Target, a flavin reductase like domain-containing protein from Actinomycetes: MTIDNDYFDLSGPDGLKAVFRNHATGIALVTAADGDLNPIGFTASSVTSLGSTPPLISLNISQGASSYPHVSTGKLVAVHTLDAQLLSLAQKLAGPKEDRFLGDDFEIGPESVPIFTEASSVMMARVINKIEVESNAVVILALESAHVTRSCEQPLVYFQRGYHTIGDRLQDNF

Starting design, a 71-residue minibinder: GEVTLEEFRQYLKDNAERIAEEIGLSPEAILSFAADDEILEAFFKVATEEEGAKTFEEYEDLVLDNFFLFQ

Co-folded model of the target and the binder:
């Protein structure tokens, strides 16, 4: 049995969207300081480890995003992992910009970067490259330091256009 | 013709509660997206690069699938 062109009936933007609705991602917070040292932050679904030696991270962003100039080469950024109990925080940093830093749930960290201390972990990382492709970019960051508050047993997951967590571990082999 | 940016902005405003529920956000997040001229213009520019006319529902799908890129 050979796969042929009739099997591949999706393509282009609609094909990508259809496939990625089946792809679960973790939800992270990304924070930085603007040129006036005001807090900047947003919820991201594209944060990925890019190797441990050296320790690198990638994330995707639109060139039209308001956060775009604040994740430029040389800037320090905080990347936070979230568990499911922090759903409201993830929703806040995906909501209106003026609401994101009204509470007292963050501290000011190195280089005025805000840090949400309730997060299960936080990485301080410096942008070493911003690779612009069409209307978007892949941002590459180098880890400088990190803090793990707790093991994340119930991660915050984005899947099928909604927030989820995980079920039981499917396999426990040695 | 094609849906205009101002027609789409109004569509987002009129449907903010439903759209927000579909992606796990507050209605205020959708209203804020619709009110931000720079973000909406950038989004709409990218969305219109595809050939062919889009319906309001097709533009909505693009918002739902790309919202986090524009934050």
């Amino acid at each position: 049995m050979t796969i042929d062109n009739d099997y591949f009936d999706l393509s282009g933007p609609d094909g990508l969207k259809a496939v990625f609705r089946n792809h679960a991602t973790g939800i992270a917070l990304v924070t930085a300081a603007d040129g006036d040292l005001n807090p900047i932050g947003f919820t991201a679904s594209s944060v990925t480890s890019l190797g441990s030696t050296p320790p690198l991270i990638s994330l995707n962003i639109s060139q039209g995003a308001s956060s775009y100039p604040h994740v430029s080469t040389g800037k320090l950024v905080a990347v936070h992992t979230l568990d499911a109990q922090l759903l409201s925080l993830a929703q806040k940093l995906a909501g209106p910009k003026e609401d994101r830093f009204l509470g007292d749930d963050f501290e000011i960290g190195p280089e005025s970067v805000p840090i949400f201390t309730e997060a299960s972990s936080v990485m301080m990382a410096r942008v070493i490259n911003k690779i612009e492709v069409e209307s978007n970019a892949v941002v590459i960051l180098a880890l400088e330091s990190a803090h793990v508050t707790r093991s994340c047993e119930q991660p915050l997951v984005y899947f099928q256009r909604g927030y989820h967590t995980i079920g039981d571990r499917l396999q426990d082999n040695f | 013709g094609e849906v205009t940016l101002e027609e789409f902005r109004q569509y987002l405003k009129d449907n903010a509660e439903r759209i927000a529920e579909e992606i796990g956000l507050s209605p205020e997040a959708i209203l804020s997206f619709a009110a931000d001229d720079e973000i909406l213009e950038a989004f709409f520019k990218v969305a219109t690069e595809e050939e062919g006319a889009k319906t309001f529902e097709e533009y909505e799908d693009l918002v739902l699938d790309n919202f986090f890129l524009f934050q």

The site centres on target strands carrying Phe42, Thr43, Asn60 to Ser62, and Tyr158. Around them lie the target's Gly64 to Ser67 loop, its Ala94 to Arg100 stretch, and the positively charged Lys17, Arg21 and Arg161. The binder meets this surface mainly with its fourth helix and C-terminus. All structures and binding effects described here, however plausible, are computed rather than measured.

Each candidate is compared with the working design, the best one so far.

## Candidate 1: L69S

Binder Leu69, in helix 4, rests against target Asn60 and Ile61 and shares a backbone hydrogen bond with Ser62. Could L69S boost affinity?

Result: No, it is predicted to reduce binding. The binder can no longer be placed reliably, perhaps because small, polar serine cannot replace leucine's packing against the strand.

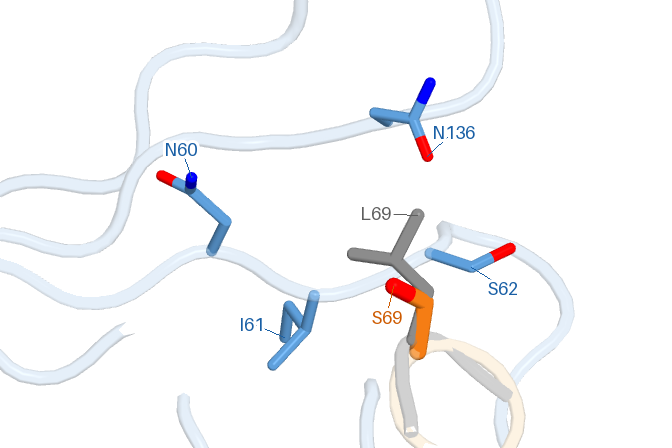
L69S beside target Asn60, Ile61 and Ser62, with the old side chain gray, the new one orange and target residues blue. Only one of the repeated predictions is pictured each time, with dashes for its possible hydrogen bonds; the text goes by what most predictions agree on, which may be fewer bonds.

## Candidate 2: Q71E

The binder's last residue, Gln71, touches target Phe42 and hydrogen-bonds to Arg100, while its backbone bonds to Ser66 and Ser67. Is Q71E worth pursuing?

Result: No, predicted binding is far worse, and the binder's position is uncertain. Glutamate has nearly the same shape, so the added charge or lost amide is the likely cause, despite the nearby arginine.

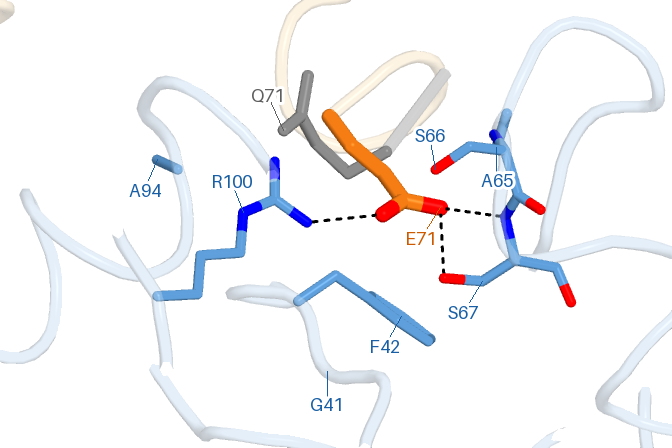
Q71E among target Phe42, Ser66, Ser67 and Arg100.

## Candidate 3: L69E

Return to binder Leu69, against target Asn60 and Ile61. If you tried L69E, what would you anticipate?

Result: A predicted decline, with no dependable model of the complex. A charged group is probably costly to bury where leucine sat.

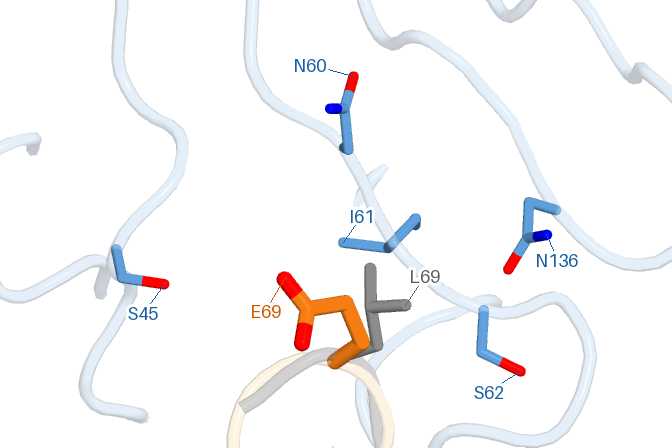
L69E near target Asn60, Ile61 and Ser62.

## Candidate 4: A42R/F67R

Binder Ala42, in helix 3, touches target Gly64, and binder Phe67, in helix 4, touches target Ala94. Could A42R/F67R strengthen binding?

Result: No, it is expected to weaken binding greatly, and the new contacts are uncertain. Two long, positive side chains may crowd a site already rich in positive charge, but neither swap can be blamed alone.

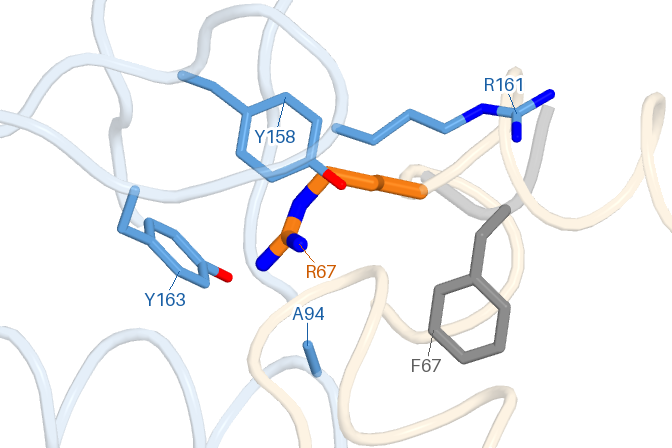
F67R laid onto the earlier design's pose, near target Ala94, Tyr158 and Arg161.

## Candidate 5: E28S

Binder Glu28, in helix 2, leans on target Pro96. Is E28S worth pursuing?

Result: Not for binding, which is predicted to stay about level. Serine also reaches Pro96, suggesting that this contact needs neither length nor charge.

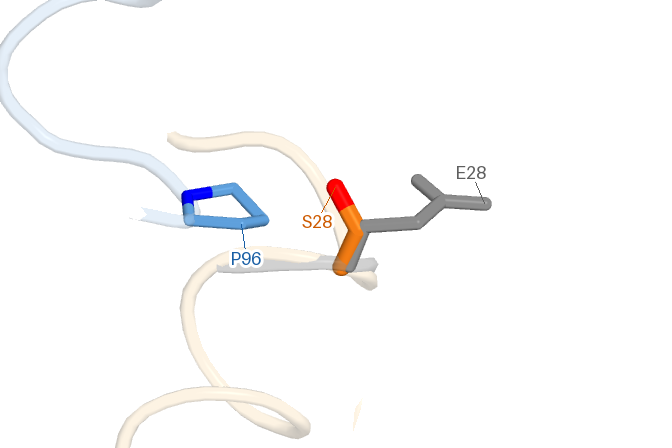
E28S beside target Pro96.

## Candidate 6: F70W

Binder Phe70, at the end of helix 4, lies over target Ser62 and Gly64. What would you anticipate from F70W?

Result: A predicted improvement. Tryptophan keeps both contacts, and binder Ile39 now meets target Ala65. Glycine leaves its backbone exposed, and the broader ring may cover it more fully. F70W enters the working design.

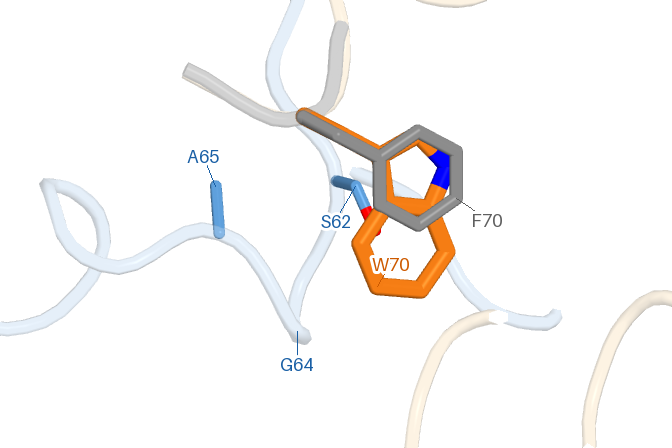
F70W with target Ser62, Gly64 and Ala65.

## Candidate 7: L69T

Binder Leu69 now nestles against target Asn60, Ile61 and Ser62. Could L69T boost affinity?

Result: No, modelled binding falls. Threonine retains only the Ile61 contact and the backbone bond to Ser62. Elsewhere, binder Phe68 loses target Ser45, and binder Asp65 gains a salt bridge to target Lys17. The shorter side chain probably covers too little of the strand.

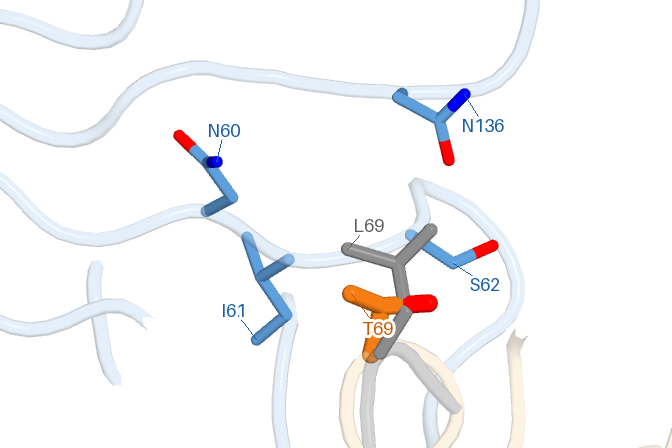
L69T beside target Asn60, Ile61 and Ser62.

## Candidate 8: A29T

Binder Ala29, in helix 2, only grazes target Ala94, Gly95 and Pro96. Is A29T worth pursuing?

Result: No, it is predicted to bind worse. Threonine settles against Gly95, but binder Glu28 loses target Pro96, and binder Glu22 loses a salt bridge to target Arg161. The added bulk may nudge this part of the binder out of place.

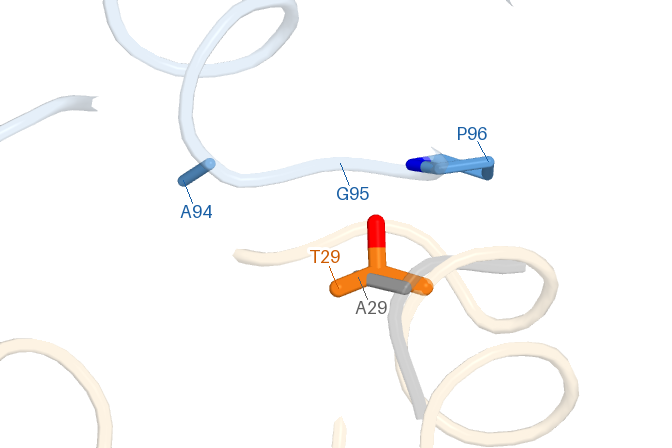
A29T facing target Ala94, Gly95 and Pro96.

## Candidate 9: D61S

In the working design, binder Asp61 on helix 4 forms a salt bridge with target Lys17. If you tried D61S, what would you expect?

Result: Essentially no predicted change. Serine hydrogen-bonds to the same lysine, which may make up for the lost charge pair.

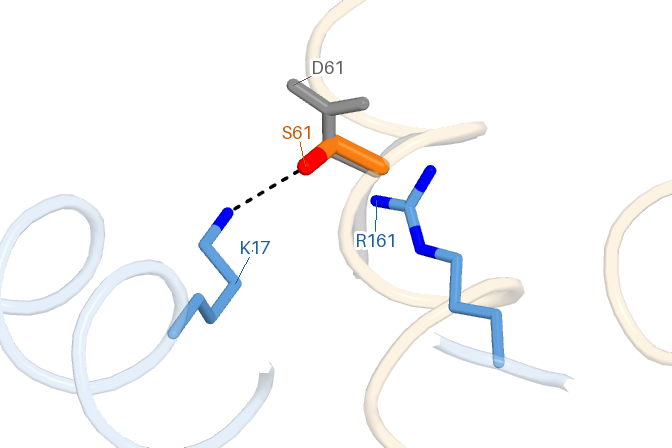
D61S near target Lys17 and Arg161.

## Candidate 10: Q71T

Binder Gln71 still engages target Phe42, Ser66, Ser67 and Arg100. Could Q71T tighten binding?

Result: No, computed binding weakens. Threonine hydrogen-bonds to the backbone of target Thr43, touches Ala94 and bonds to Arg100 through its own backbone. These contacts apparently do not repay the loss of Phe42 and both loop serines. Binder Leu69 also loses its packing against target Ser62.

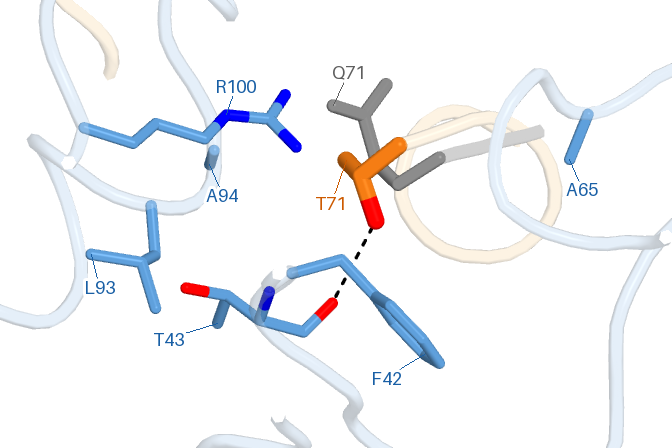
Q71T among target Phe42, Thr43, Ala94 and Arg100.

## Candidate 11: S26H/I39T

Binder Ser26, in a loop, has no lasting target contact, while binder Ile39, in helix 3, sits against target Ala65 and Ser66. Is S26H/I39T worth pursuing?

Result: Yes, it is predicted to bind better. His26 finds no consistent partner in this model, and Thr39 only brushes target Gly64 and Ser66. The contacts do not explain the gain, and neither swap can take sole credit. Both are carried forward.

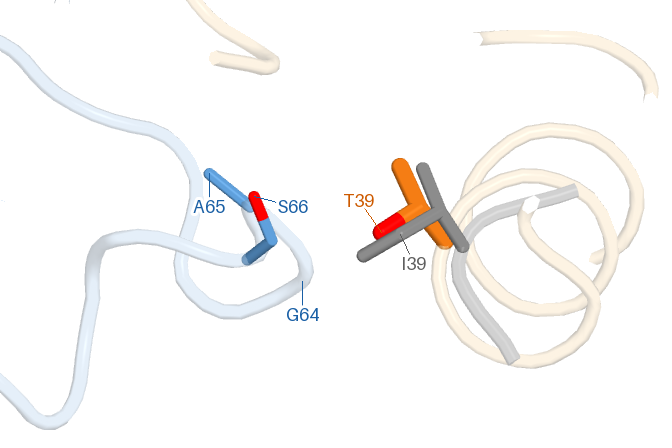
I39T beside target Gly64, Ala65 and Ser66.

## Candidate 12: L62F

Binder Leu62, in helix 4, makes only glancing contact with target Lys17. What would you anticipate from L62F?

Result: An improvement in predicted binding, though phenylalanine also just skims Lys17. Binder Glu51 gains a salt bridge to that lysine while nearing the like-charged target Asp14, and binder Phe68 loses target Ser45. The benefit may be indirect, through a small repositioning. L62F joins the working design.

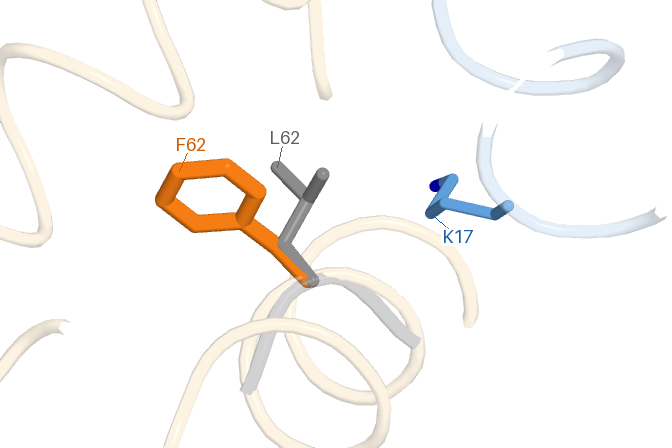
L62F next to target Lys17.

## Candidate 13: T39N/F68W

Binder Thr39 lightly touches target Gly64 to Ser66, and binder Phe68, in helix 4, fits against target Thr43 and Tyr158. Could T39N/F68W boost affinity?

Result: No, predicted binding drops sharply. Yet Asn39 hydrogen-bonds to the backbone of target Ser66, and Trp68 adds contacts with target Ala94 and Tyr163 and a hydrogen bond to Tyr158. Binder Asp65 also forms a salt bridge with target Lys17. The extra contacts may come with strain, and either swap could be responsible.

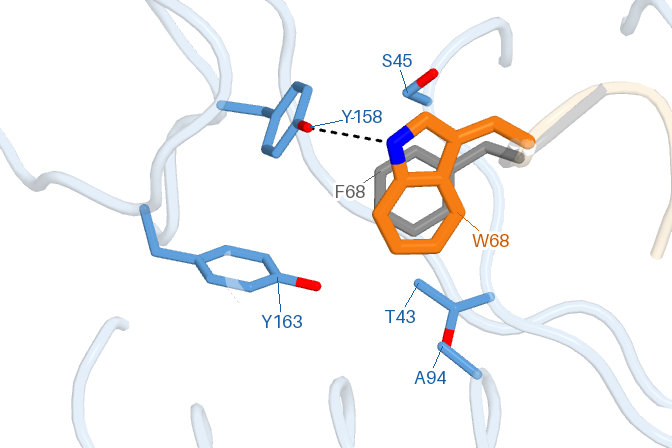
F68W among target Thr43, Ala94, Tyr158 and Tyr163.

## Candidate 14: S32V/Q71S

Binder Ser32, in helix 2, touches target Pro96, while binder Gln71 holds target Phe42, Ser66, Ser67 and Arg100. Is S32V/Q71S worth pursuing?

Result: No, it is expected to bind far worse. Valine keeps Pro96, but Ser71 retains only a bond from its backbone to Ser67, and binder Leu69 loses packing against target Ser62. That points toward Q71S, although S32V is never tested alone.

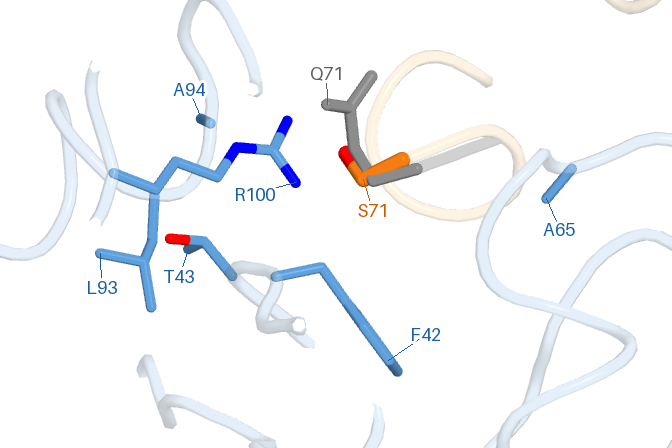
Q71S near target Phe42, Thr43 and Arg100.

## Candidate 15: T39Y

Binder Thr39 is just within reach of target Gly64, Ala65 and Ser66. If you tried T39Y, what would you expect?

Result: A large predicted decline. Tyrosine presses against all three residues, but its ring may be too bulky to let the rest of the binder seat well.

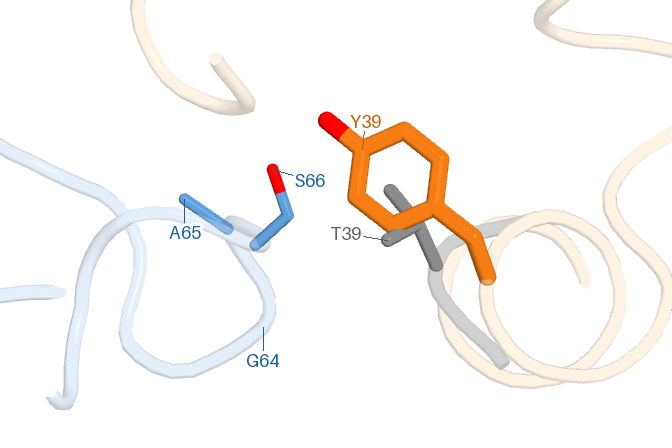
T39Y with target Gly64, Ala65 and Ser66.

## Candidate 16: L69G

Binder Leu69 still covers target Asn60 to Ser62 and bonds to the Ser62 backbone. Could L69G strengthen binding?

Result: No, modelled binding is far weaker, and no trustworthy arrangement emerges. Glycine removes the side chain and tends to loosen helices, and both effects probably contribute.

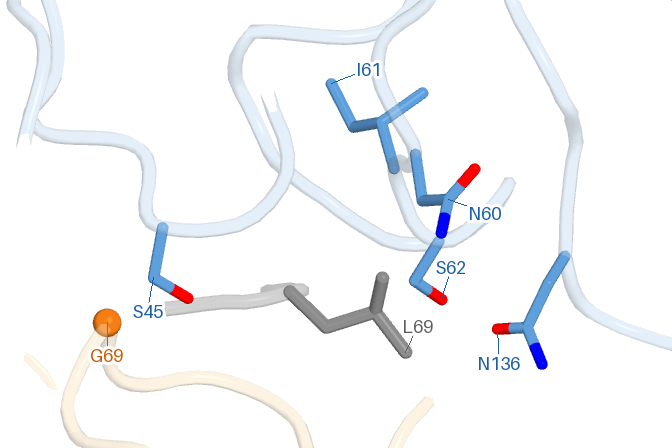
L69G laid onto the earlier design's pose, beside target Asn60, Ile61 and Ser62.

## Candidate 17: D61E

Binder Asp61 now has only marginal contact with target Lys17 and Arg161. Is D61E worth pursuing?

Result: Not for binding, which is essentially unchanged in the prediction. Glutamate forms a salt bridge with Arg161, and binder Glu50 no longer sits close to the like-charged target Glu134. As with D61S, charge pairing at this position seems to matter little.

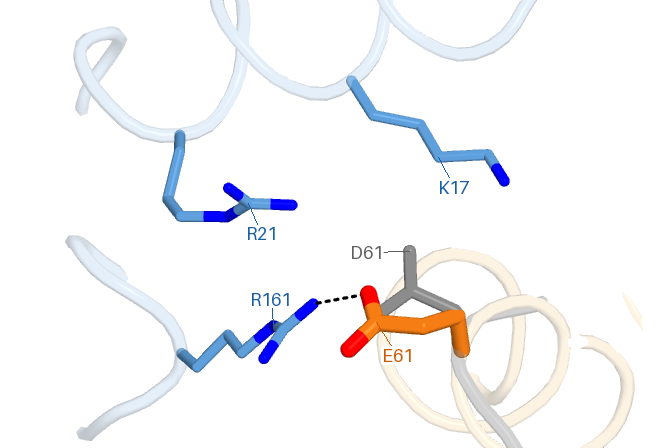
D61E near target Lys17, Arg21 and Arg161.

## Candidate 18: F67Y

Binder Phe67 now only brushes target Ala94. What would you anticipate from F67Y?

Result: Essentially no change in computed binding. Tyrosine rests on Ala94 and hydrogen-bonds to its backbone, but that bond may merely replace one with water. The working design keeps Phe67.

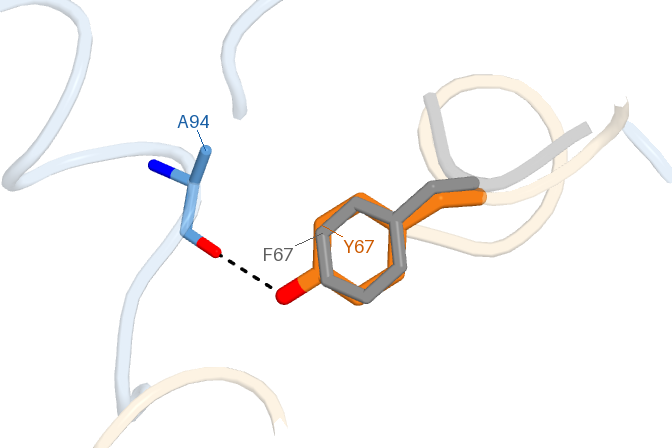
F67Y beside target Ala94.

## The final design and its lessons

The best design is candidate 12, which carries S26H/I39T/L62F/F70W: GEVTLEEFRQYLKDNAERIAEEIGLHPEAILSFAADDETLEAFFKVATEEEGAKTFEEYEDFVLDNFFLWQ

It is predicted to bind far better than the start. In its confidently modelled interface, binder His26 touches target Gln91.

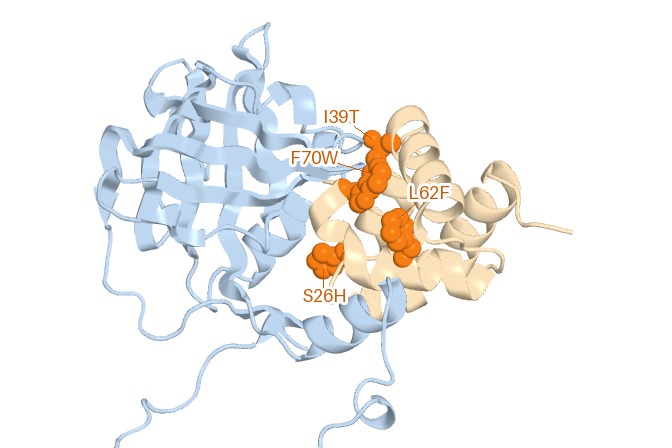
The final complex, with the target pale blue, the binder pale orange and side chains that differ from the start as orange spheres.

The predictions favor a binder anchored by its last few residues. They prefer hydrophobic leucine at 69 against the target's Asn60 to Ser62 strand, broad tryptophan at 70 over target Ser62 and Gly64, and glutamine's long, neutral side chain at 71 beside target Phe42 and Arg100. Binder Phe68 against target Thr43 and Tyr158, and binder Asp65 paired with target Arg21 and Arg161, extend this face, though neither is tested alone.

Around that core, the predictions favor phenylalanine at binder position 62 and histidine at 26 together with threonine at 39. They tolerate serine at 28, serine or glutamate at 61, and tyrosine at 67. They argue against small or charged residues at 69, shorter or acidic ones at 71, threonine at 29, a bulky ring at 39, and the pairs A42R/F67R and T39N/F68W. Against this target, they favor preserving the fit of the binder's C-terminal end over simply adding contacts.